# Nanobody substitutions against a Brachyspira RelE/ParE family toxin

The target is a RelE/ParE family toxin from a type II toxin-antitoxin system of Brachyspira.

Target sequence: MNIEFYKNSNGKEPVKDFIDSLSSDNKKLFSAKILTVSKLLQKDIISRELFKKISEDIWEIRFKNIRVFVFIKNYNMYLLHAIIKKRDDIPKRDLNLAIKRAKEIKDYIK

Starting nanobody, numbered sequentially along the chain: QVQLVESGGGLVQAGGSLRLSCAASGSIFNILGMGWYRQAPGKQRELVAAILFLDVLDYADSVKGRFTLSRDNAKNTVYLQMNSLKPEDTAVYYCNVYSNGDYWGQGTQVTVSS

Modelled complex:
């Protein structure tokens, strides 16, 4: 499973910038979580405890108060958007942003 | 195809040191993790030390302060400096590289005598 960062038209990678802002402990836990998820997906193991489906090909990875939206296609995991959030509610703005970024990638890779 | 070549294992007295080396060759893209796991007889394989996604270092609690992981990006090589070795460190040590696949070395024996 390959991991790719969404890149905007200016060449910036919002999820990478988000991760760079985390404490050392949170970066460690995030990195470990992403690797665990990647290995499970490579074995076709899907767990509702690790993933929440948002729409077709778009998933939410949960890690403490962090939510990471990903687009998964053809053995690639694209990190779309990440937020720090209270339990439960994802703002509609953040959900729509993840969907928009997934569409941009889908159009680019056909 | 990725190949991992491990070296540096052996027999050492308690309190001694060893340096493990793991060189990765072949078509490697997007390295997400590299490091060392170990397995003692009758036990499950456990993490020792790894460089994770975004160059984050992760050490098992049992080796913190004694083992140091480093790498040479130009050679795709990871090193494990093991100091203040204890008999409980005795195990087969496996190199792991996770990238476009999950690759494992053949293992190198580390034996620490009293």
């Amino acid at each position: 499973m390959n991991i790719e960062f969404y890149k905007n038209s200016n060449g910036k990678e919002p999820v990478k910038d988000f991760i760079d802002s985390l404490s050392s402990d949170n970066k460690k836990l995030f990195s470990a979580k992403i690797l665990t998820v990647s290995k499970l997906l490579q074995k076709d193991i899907i767990s509702r405890e690790l993933f929440k489906k948002i729409s077709e090909d778009i998933w939410e990875i949960r890690f403490k108060n962090i939510r990471v939206f990903v687009f998964i296609k053809n053995y690639n995991m694209y990190l779309l958007h990440a937020i720090i959030k209270k339990r439960d509610d994802i703002p509609k703005r953040d959900l729509n942003l993840a969907i928009k970024r997934a569409k941009e990638i889908k159009d680019y890779i056909k | 195809q990725v190949q991992l070549v491990e070296s540096g294992g052996g027999l050492v007295q308690a309190g001694g040191s060893l340096r493990l080396s793991c060189a990765a060759s072949g078509s490697i893209f997007n390295i997400l993790g590299m490091g060392w796991y170990r397995q003692a007889p009758g036990k499950q394989r456990e993490l020792v030390a790894a460089i994770l996604f975004l160059d984050v270092l992760d050490y098992a609690d049992s080796v913190k302060g004694r083992f140091t992981l480093s790498r040479d990006n130009a050679k795709n090589t990871v090193y494990l400096q093991m100091n203040s070795l204890k008999p409980e460190d005795t195990a087969v040590y496996y190199c792991n590289v996770y990238s476009n696949g999950d690759y494992w070395g053949q293992g190198t024996q580390v034996t620490v005598s009293s």

All structures and binding changes here come from computational prediction, and none has been measured.

## CDR1 and CDR3 near target L35 and M1

The first variant carries G33S in the binder's CDR1, where the glycine makes no consistent contact with the target. Provided the serine is present, the binder's hold is predicted to tighten.

S33 rests against L35 on a target helix, and binder L54 picks up target F30. The small side chain probably fills space that glycine leaves empty. This variant becomes the template, the design on which further substitutions are made.

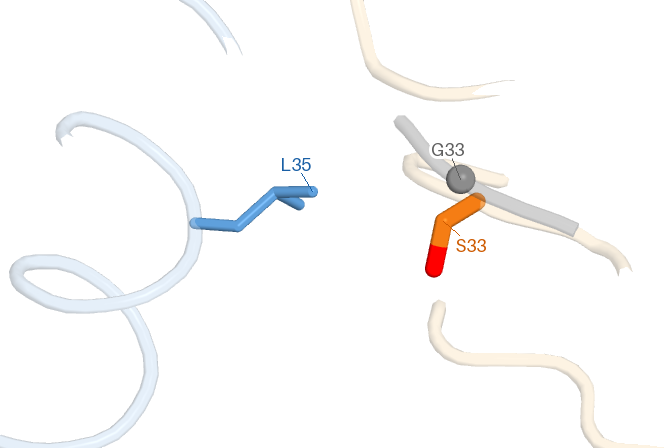
G33S beside target L35, with the old residue in gray, the new one in orange and the target in blue. Only one of the repeated predictions is pictured each time, with dashes for its possible hydrogen bonds; a bond that most other predictions lack is treated as absent in the text.

S99A changes a CDR3 serine that only grazes target M1. The prediction marks it as affinity-enhancing, and it joins the template.

The alanine's contact with M1 is just as marginal. Meanwhile binder N30 loses its hydrogen bond to target N2, and binder L32 and F53 lose their packing against target I3 and S31, respectively. The contacts do not explain the gain.

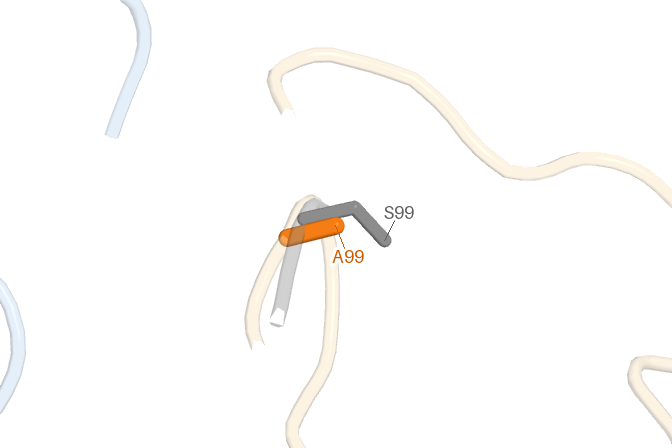
S99A, with no target residue near enough to be drawn.

## CDR2 and the target's helical face

M34V/F53W/L54M changes three binder residues. M34 in CDR1 has no regular partner on the target. In CDR2, F53 sits among target I3, F5, F30 and I34, with a hydrogen bond from its backbone to S31, while L54 touches target F5 and F30. With these substitutions applied, predicted binding is enhanced, and all three enter the template.

W53 keeps the phenylalanine's contacts and adds packing against target I19, S31, L35 and L79. M54 lies against target F5, K16 and I19, and V34 remains out of contact. Elsewhere, binder L32 regains target I3, binder L52 meets target L35, and binder Y98 hydrogen-bonds to the backbone of target M1. The larger indole plausibly fills the hydrophobic pocket between the target's strands and helices more completely, though no single substitution can be credited.

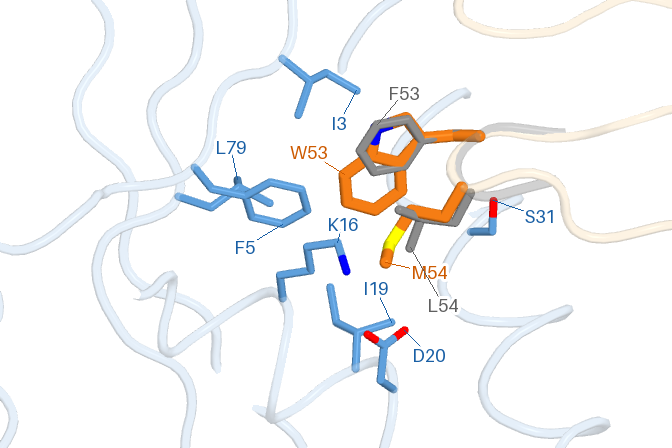
F53W and L54M among target I3, F5, K16, I19, D20, S31 and L79.

S33T/L57P/D58N alters the serine on target L35 and two CDR2 residues: L57, which brushes target K28, and D58, which forms a salt bridge with it. This variant's modelled grip is far looser than the template's.

It cannot be placed reliably on the target, so there are no new contacts to read. Losing the negative charge could be responsible, as could a proline distorting the backbone or a branched threonine crowding L35.

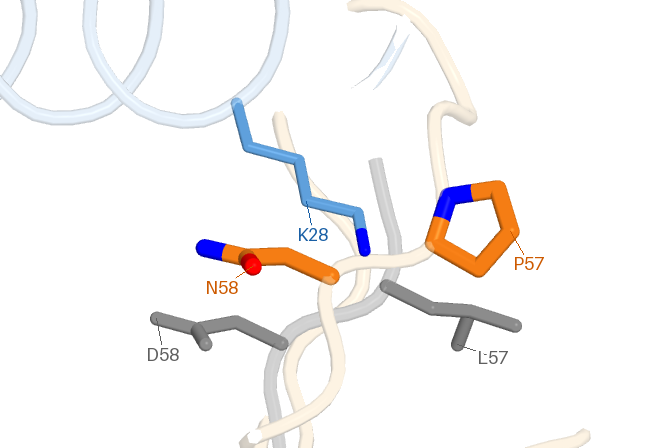
D58N and L57P beside target K28.

S33G/L52F/V56A restores the glycine opposite target L35. It also replaces binder L52, which lies on target S31, A32 and L35, and binder V56, which lies on target K27, K28 and S31. Our model estimates that the combination greatly diminishes binding.

No dependable binding mode emerges. The reversion presumably gives up the serine's benefit, while phenylalanine may crowd the helix and alanine may leave a gap, but these effects cannot be separated.

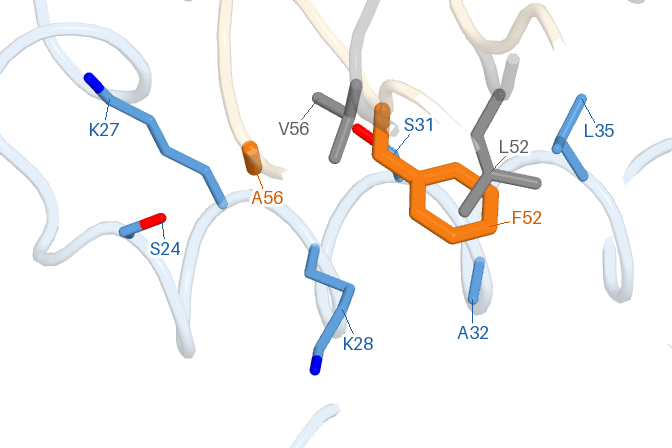
L52F and V56A with target S24, K27, K28, S31, A32 and L35.

S33H/V56A/D58Y changes the serine against target L35, the valine against target K27, K28 and S31, and the aspartate paired with K28. Provided all three are present, the hold is expected to loosen sharply.

The binder's position becomes uncertain. Histidine may be too large for the serine's niche, alanine offers less packing surface, and tyrosine cannot form the salt bridge. Any of these could contribute.

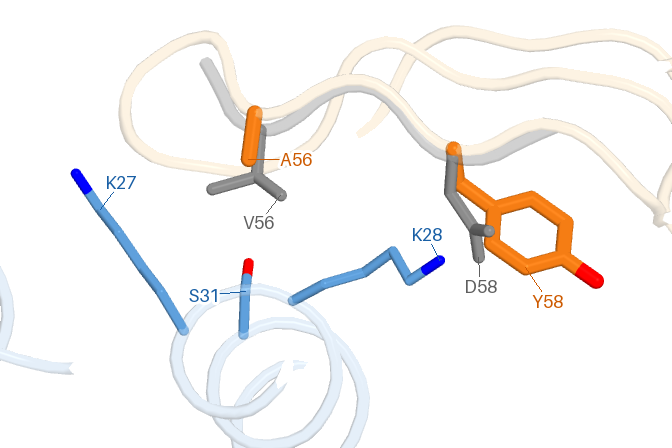
V56A and D58Y, laid onto the template's pose, near target K27, K28 and S31.

V56E alone puts an acid where the binder's valine touches target K27, K28 and S31. It is annotated as strongly affinity-reducing in the prediction.

Two nearby lysines make glutamate look attractive, yet no convincing complex forms. The valine probably packs on the hydrocarbon stems of those lysines, where a longer, charged side chain could lose its water without reaching either amino group.

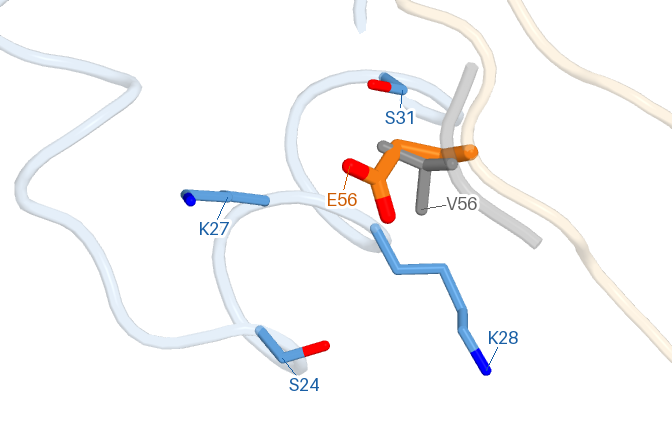
V56E near target S24, K27, K28 and S31.

## Around target I3, L35 and S38

L32I moves the branch point of a CDR1 side chain that spans target I3 and L35. With it applied, modelled binding is reduced.

I32 keeps I3 but no longer reaches L35, and binder L52 and W53 lose L35 as well. Since both side chains are hydrophobic and equal in size, shape is the likely cause: branching closer to the backbone may change how the binder sits on the helix.

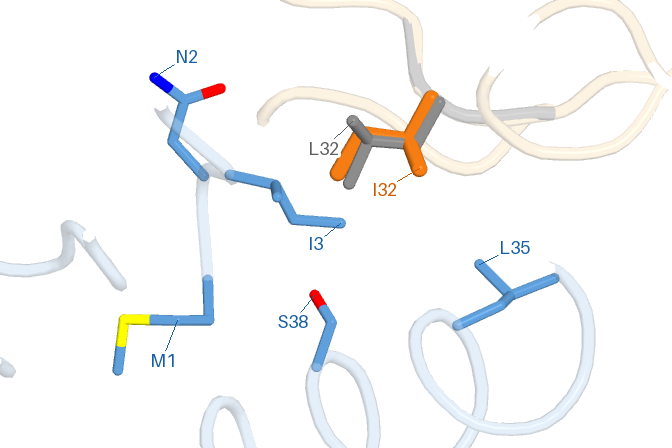
L32I with target M1, N2, I3, L35 and S38.

Y98D replaces the CDR3 tyrosine that lies along target L35, S38 and K39 and hydrogen-bonds to S38 and the backbone of M1. The variant's predicted grip is much looser than before.

The model finds no trustworthy placement. Aspartate could in principle pair with K39, but it is probably too short to make the tyrosine's hydrogen bonds, and it has no ring to lay on the helix.

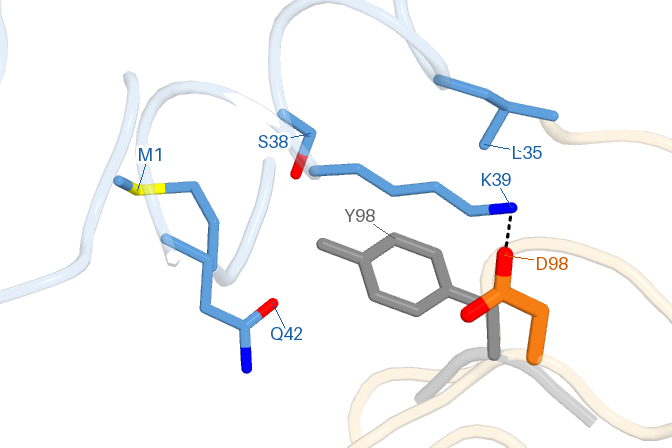
Y98D with target M1, L35, S38, K39 and Q42.

## Opposite target K28

D58W puts a large aromatic residue in place of the binder aspartate that leans on target K28 and pairs with its charge. Our model estimates a large drop in binding.

The complex is no longer well defined. Loss of the salt bridge, compounded by the bulk of the indole, is a reasonable explanation.

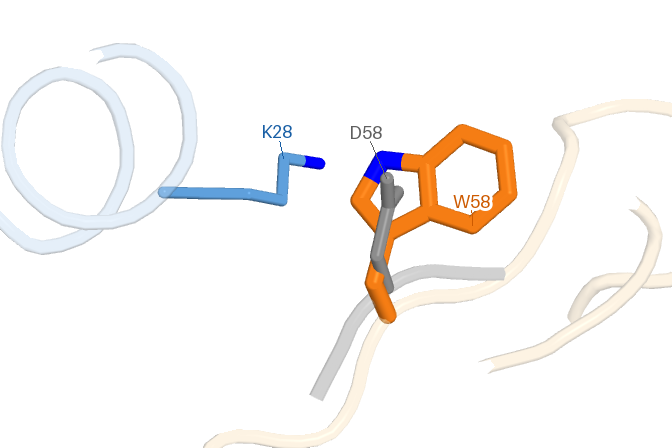
D58W, superimposed on the template's pose, beside target K28.

D58Q exchanges the same salt-bridging aspartate for a neutral, polar side chain. Provided glutamine sits here, the hold is predicted to loosen.

Q58 leaves K28 and only skims target A32. Binder L52 and W53 both lose target L35, and W53 also loses its packing on target S31. Polarity alone seems insufficient, and the charge pair may help seat the rest of CDR2.

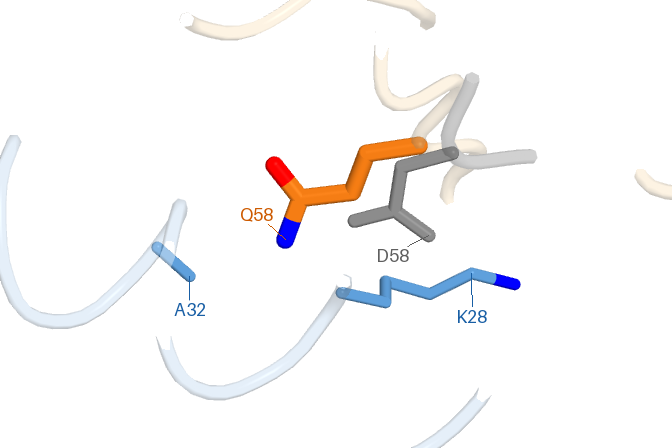
D58Q with target K28 and A32.

## CDR1 and the target's N-terminal strand

F29S removes a CDR1 phenylalanine that has no persistent contact with the target. The computed verdict is affinity-reducing.

S29 makes no such contact either. Binder N30 gains a hydrogen bond to target N2, but binder L52 and W53 lose target L35, and binder Y98 loses its bond to target M1. The phenylalanine may support the loop from within and so position the residues that do touch.

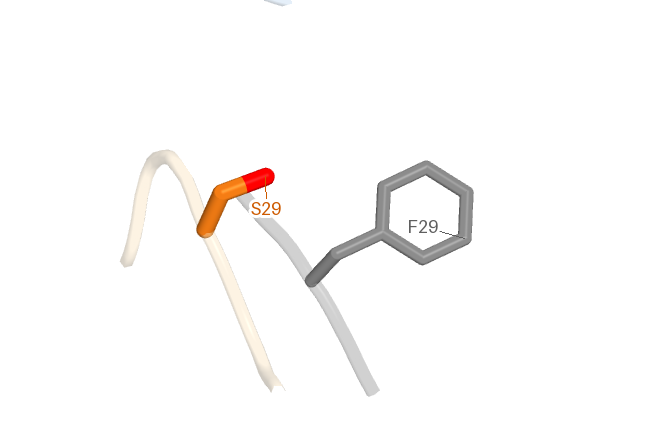
F29S, with no target residue within drawing distance.

N30T changes the neighbouring binder asparagine, which rests on target N2. With threonine in place, binding is expected to be reduced.

T30 hydrogen-bonds through its backbone to N2, bonds to the backbone of target I3 and packs against that residue. These contacts do not account for the loss, a reminder that extra hydrogen bonds need not improve a design.

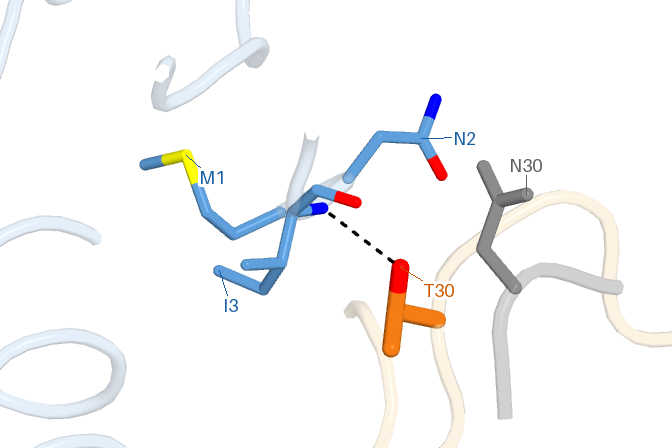
N30T beside target M1, N2 and I3.

## The lysines at target positions 28 and 39

D58Y, now on its own, replaces the binder's salt-bridge partner for target K28. The variant's computed grip is far looser than the template's.

No reliable pose is found. As with tryptophan, an uncharged ring appears to be a poor replacement for the carboxylate. This substitution could by itself account for the result of S33H/V56A/D58Y, though that does not clear the other two.

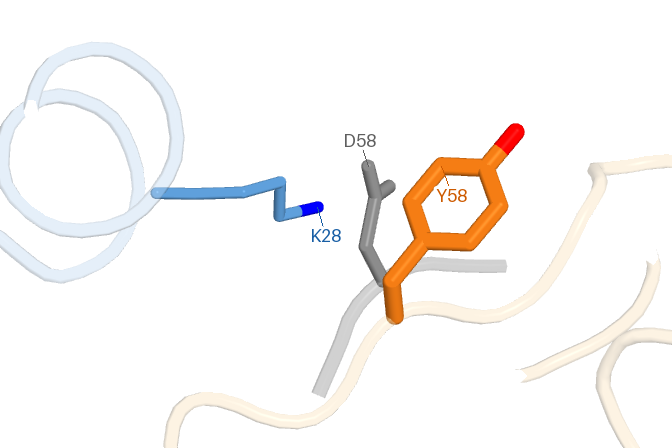
D58Y beside target K28.

N96S shortens a CDR3 asparagine that makes only glancing contact with target K39. Our model estimates that it diminishes binding.

S96 has no stable contact with the target. So faint a lost contact explains little, and the asparagine may instead help shape the loop that carries binder Y98.

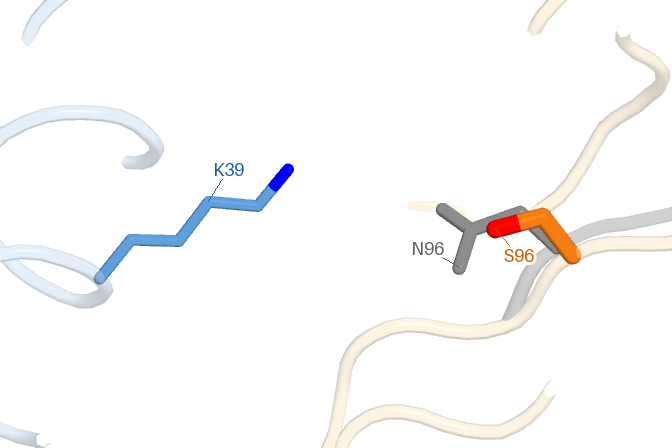
N96S near target K39.

## The hydrophobic pocket and its CDR2 surroundings

W53Q replaces the binder tryptophan enclosed by target I3, F5, I19, F30, S31, I34, L35 and L79. Provided glutamine takes its place, the predicted hold loosens drastically.

The binder has no well-supported position. Glutamine could still offer the backbone hydrogen bond to S31, so the likely problem is a smaller, polar side chain in a largely hydrophobic pocket.

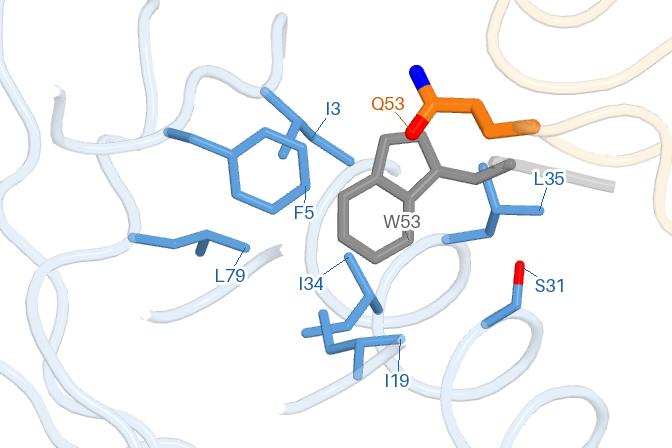
W53Q, laid onto the template's pose, among target I3, F5, I19, S31, I34, L35 and L79.

N30Y/M54E/L57N changes the asparagine on target N2, the methionine on target F5, K16 and I19, and the leucine that just reaches target K28. The prediction classes the set as strongly affinity-reducing.

The docking is too uncertain to interpret. A charge against F5 and I19 is a plausible liability, even with K16 nearby, but the other two substitutions may share the blame.

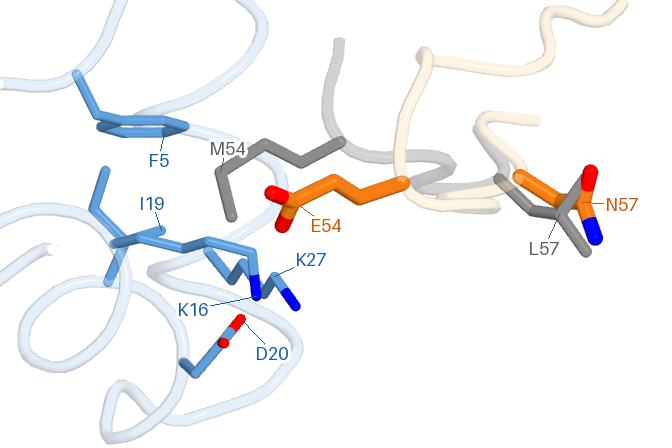
M54E and L57N, overlaid on the template's pose, with target F5, K16, I19, D20 and K27.

D58L swaps the binder aspartate paired with target K28 for a nonpolar residue of similar shape. With it applied, predicted binding is greatly reduced.

L58 still packs against K28, but the salt bridge is gone. Binder S33 loses target L35, and binder W53 loses target I19. In return, W53 bonds to the backbone of target S31, binder M54 reaches target K27, and framework K64 no longer sits near the like charge of K28. These evidently do not compensate, which points to charge as the aspartate's main contribution.

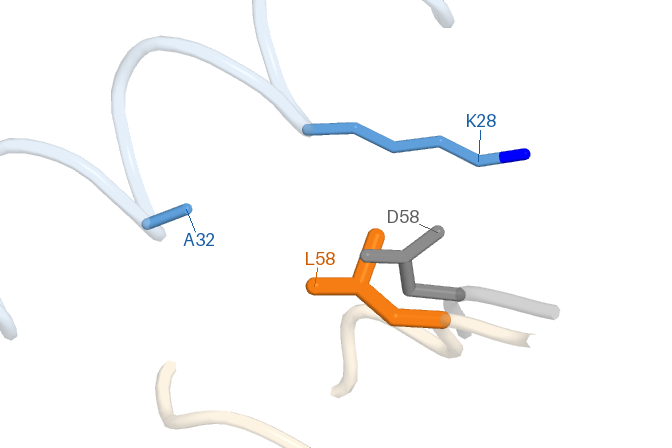
D58L with target K28 and A32.

L52D introduces an acid where the binder's leucine covers target S31, A32 and L35. The variant's predicted grip is about as tight as before, and the template keeps its leucine.

D52 hydrogen-bonds to S31, and binder M54 now packs there too. Binder W53 trades the bond from its own backbone to S31 for one to the backbone of S31. It also loses target I19, and binder S33 loses target L35. The new interactions around the serine may roughly offset the lost packing.

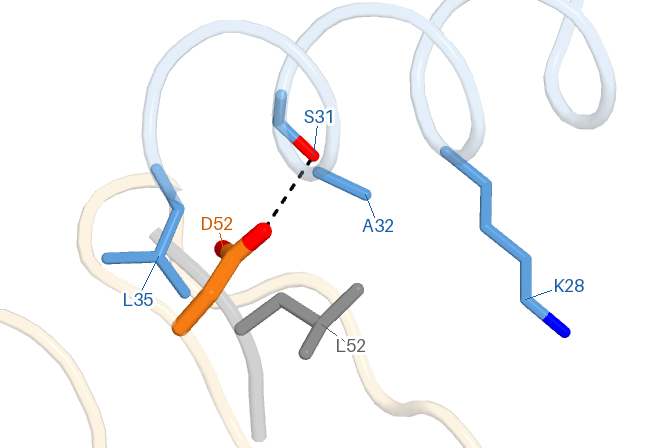
L52D with target K28, S31, A32 and L35.

## The whole interface

The best design carries G33S/M34V/F53W/L54M/S99A. It is predicted to bind far better than the starting nanobody, and its interface is modelled with confidence.

Final sequence: QVQLVESGGGLVQAGGSLRLSCAASGSIFNILSVGWYRQAPGKQRELVAAILWMDVLDYADSVKGRFTLSRDNAKNTVYLQMNSLKPEDTAVYYCNVYANGDYWGQGTQVTVSS

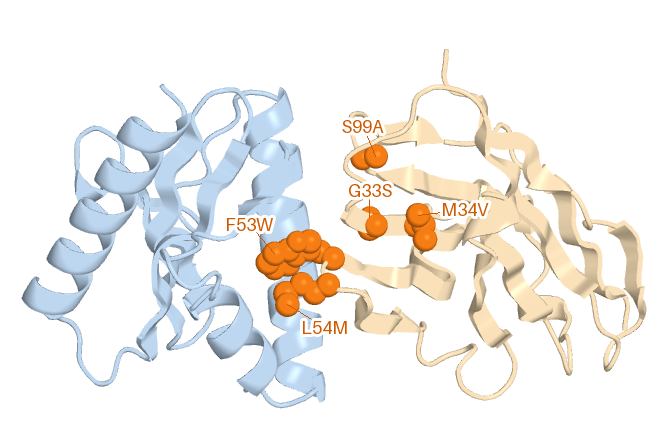
The final complex, with the target in pale blue, the binder in pale orange and the side chains that differ from the start as orange spheres.

The predictions favor a large aromatic residue at binder position 53, filling the pocket lined by target I3, F5, I19, F30, I34 and L79. The best design has tryptophan there and methionine at 54, a pair whose gain is seen only together with V34. The predictions also favor aspartate at 58 to pair with target K28, valine over glutamate at 56, and tyrosine at 98 along target L35, S38 and K39. Near L35, they prefer leucine to isoleucine at binder position 32 and serine to glycine at 33, while position 52 accepts either leucine or aspartate.

At the margins, the predictions favor keeping binder F29, N30, N96 and A99, although these touch the target little or not at all. They argue against replacing the aromatics at 53 and 98 with small polar residues, against removing the charge at 58, and against adding an acid merely because a target lysine is nearby.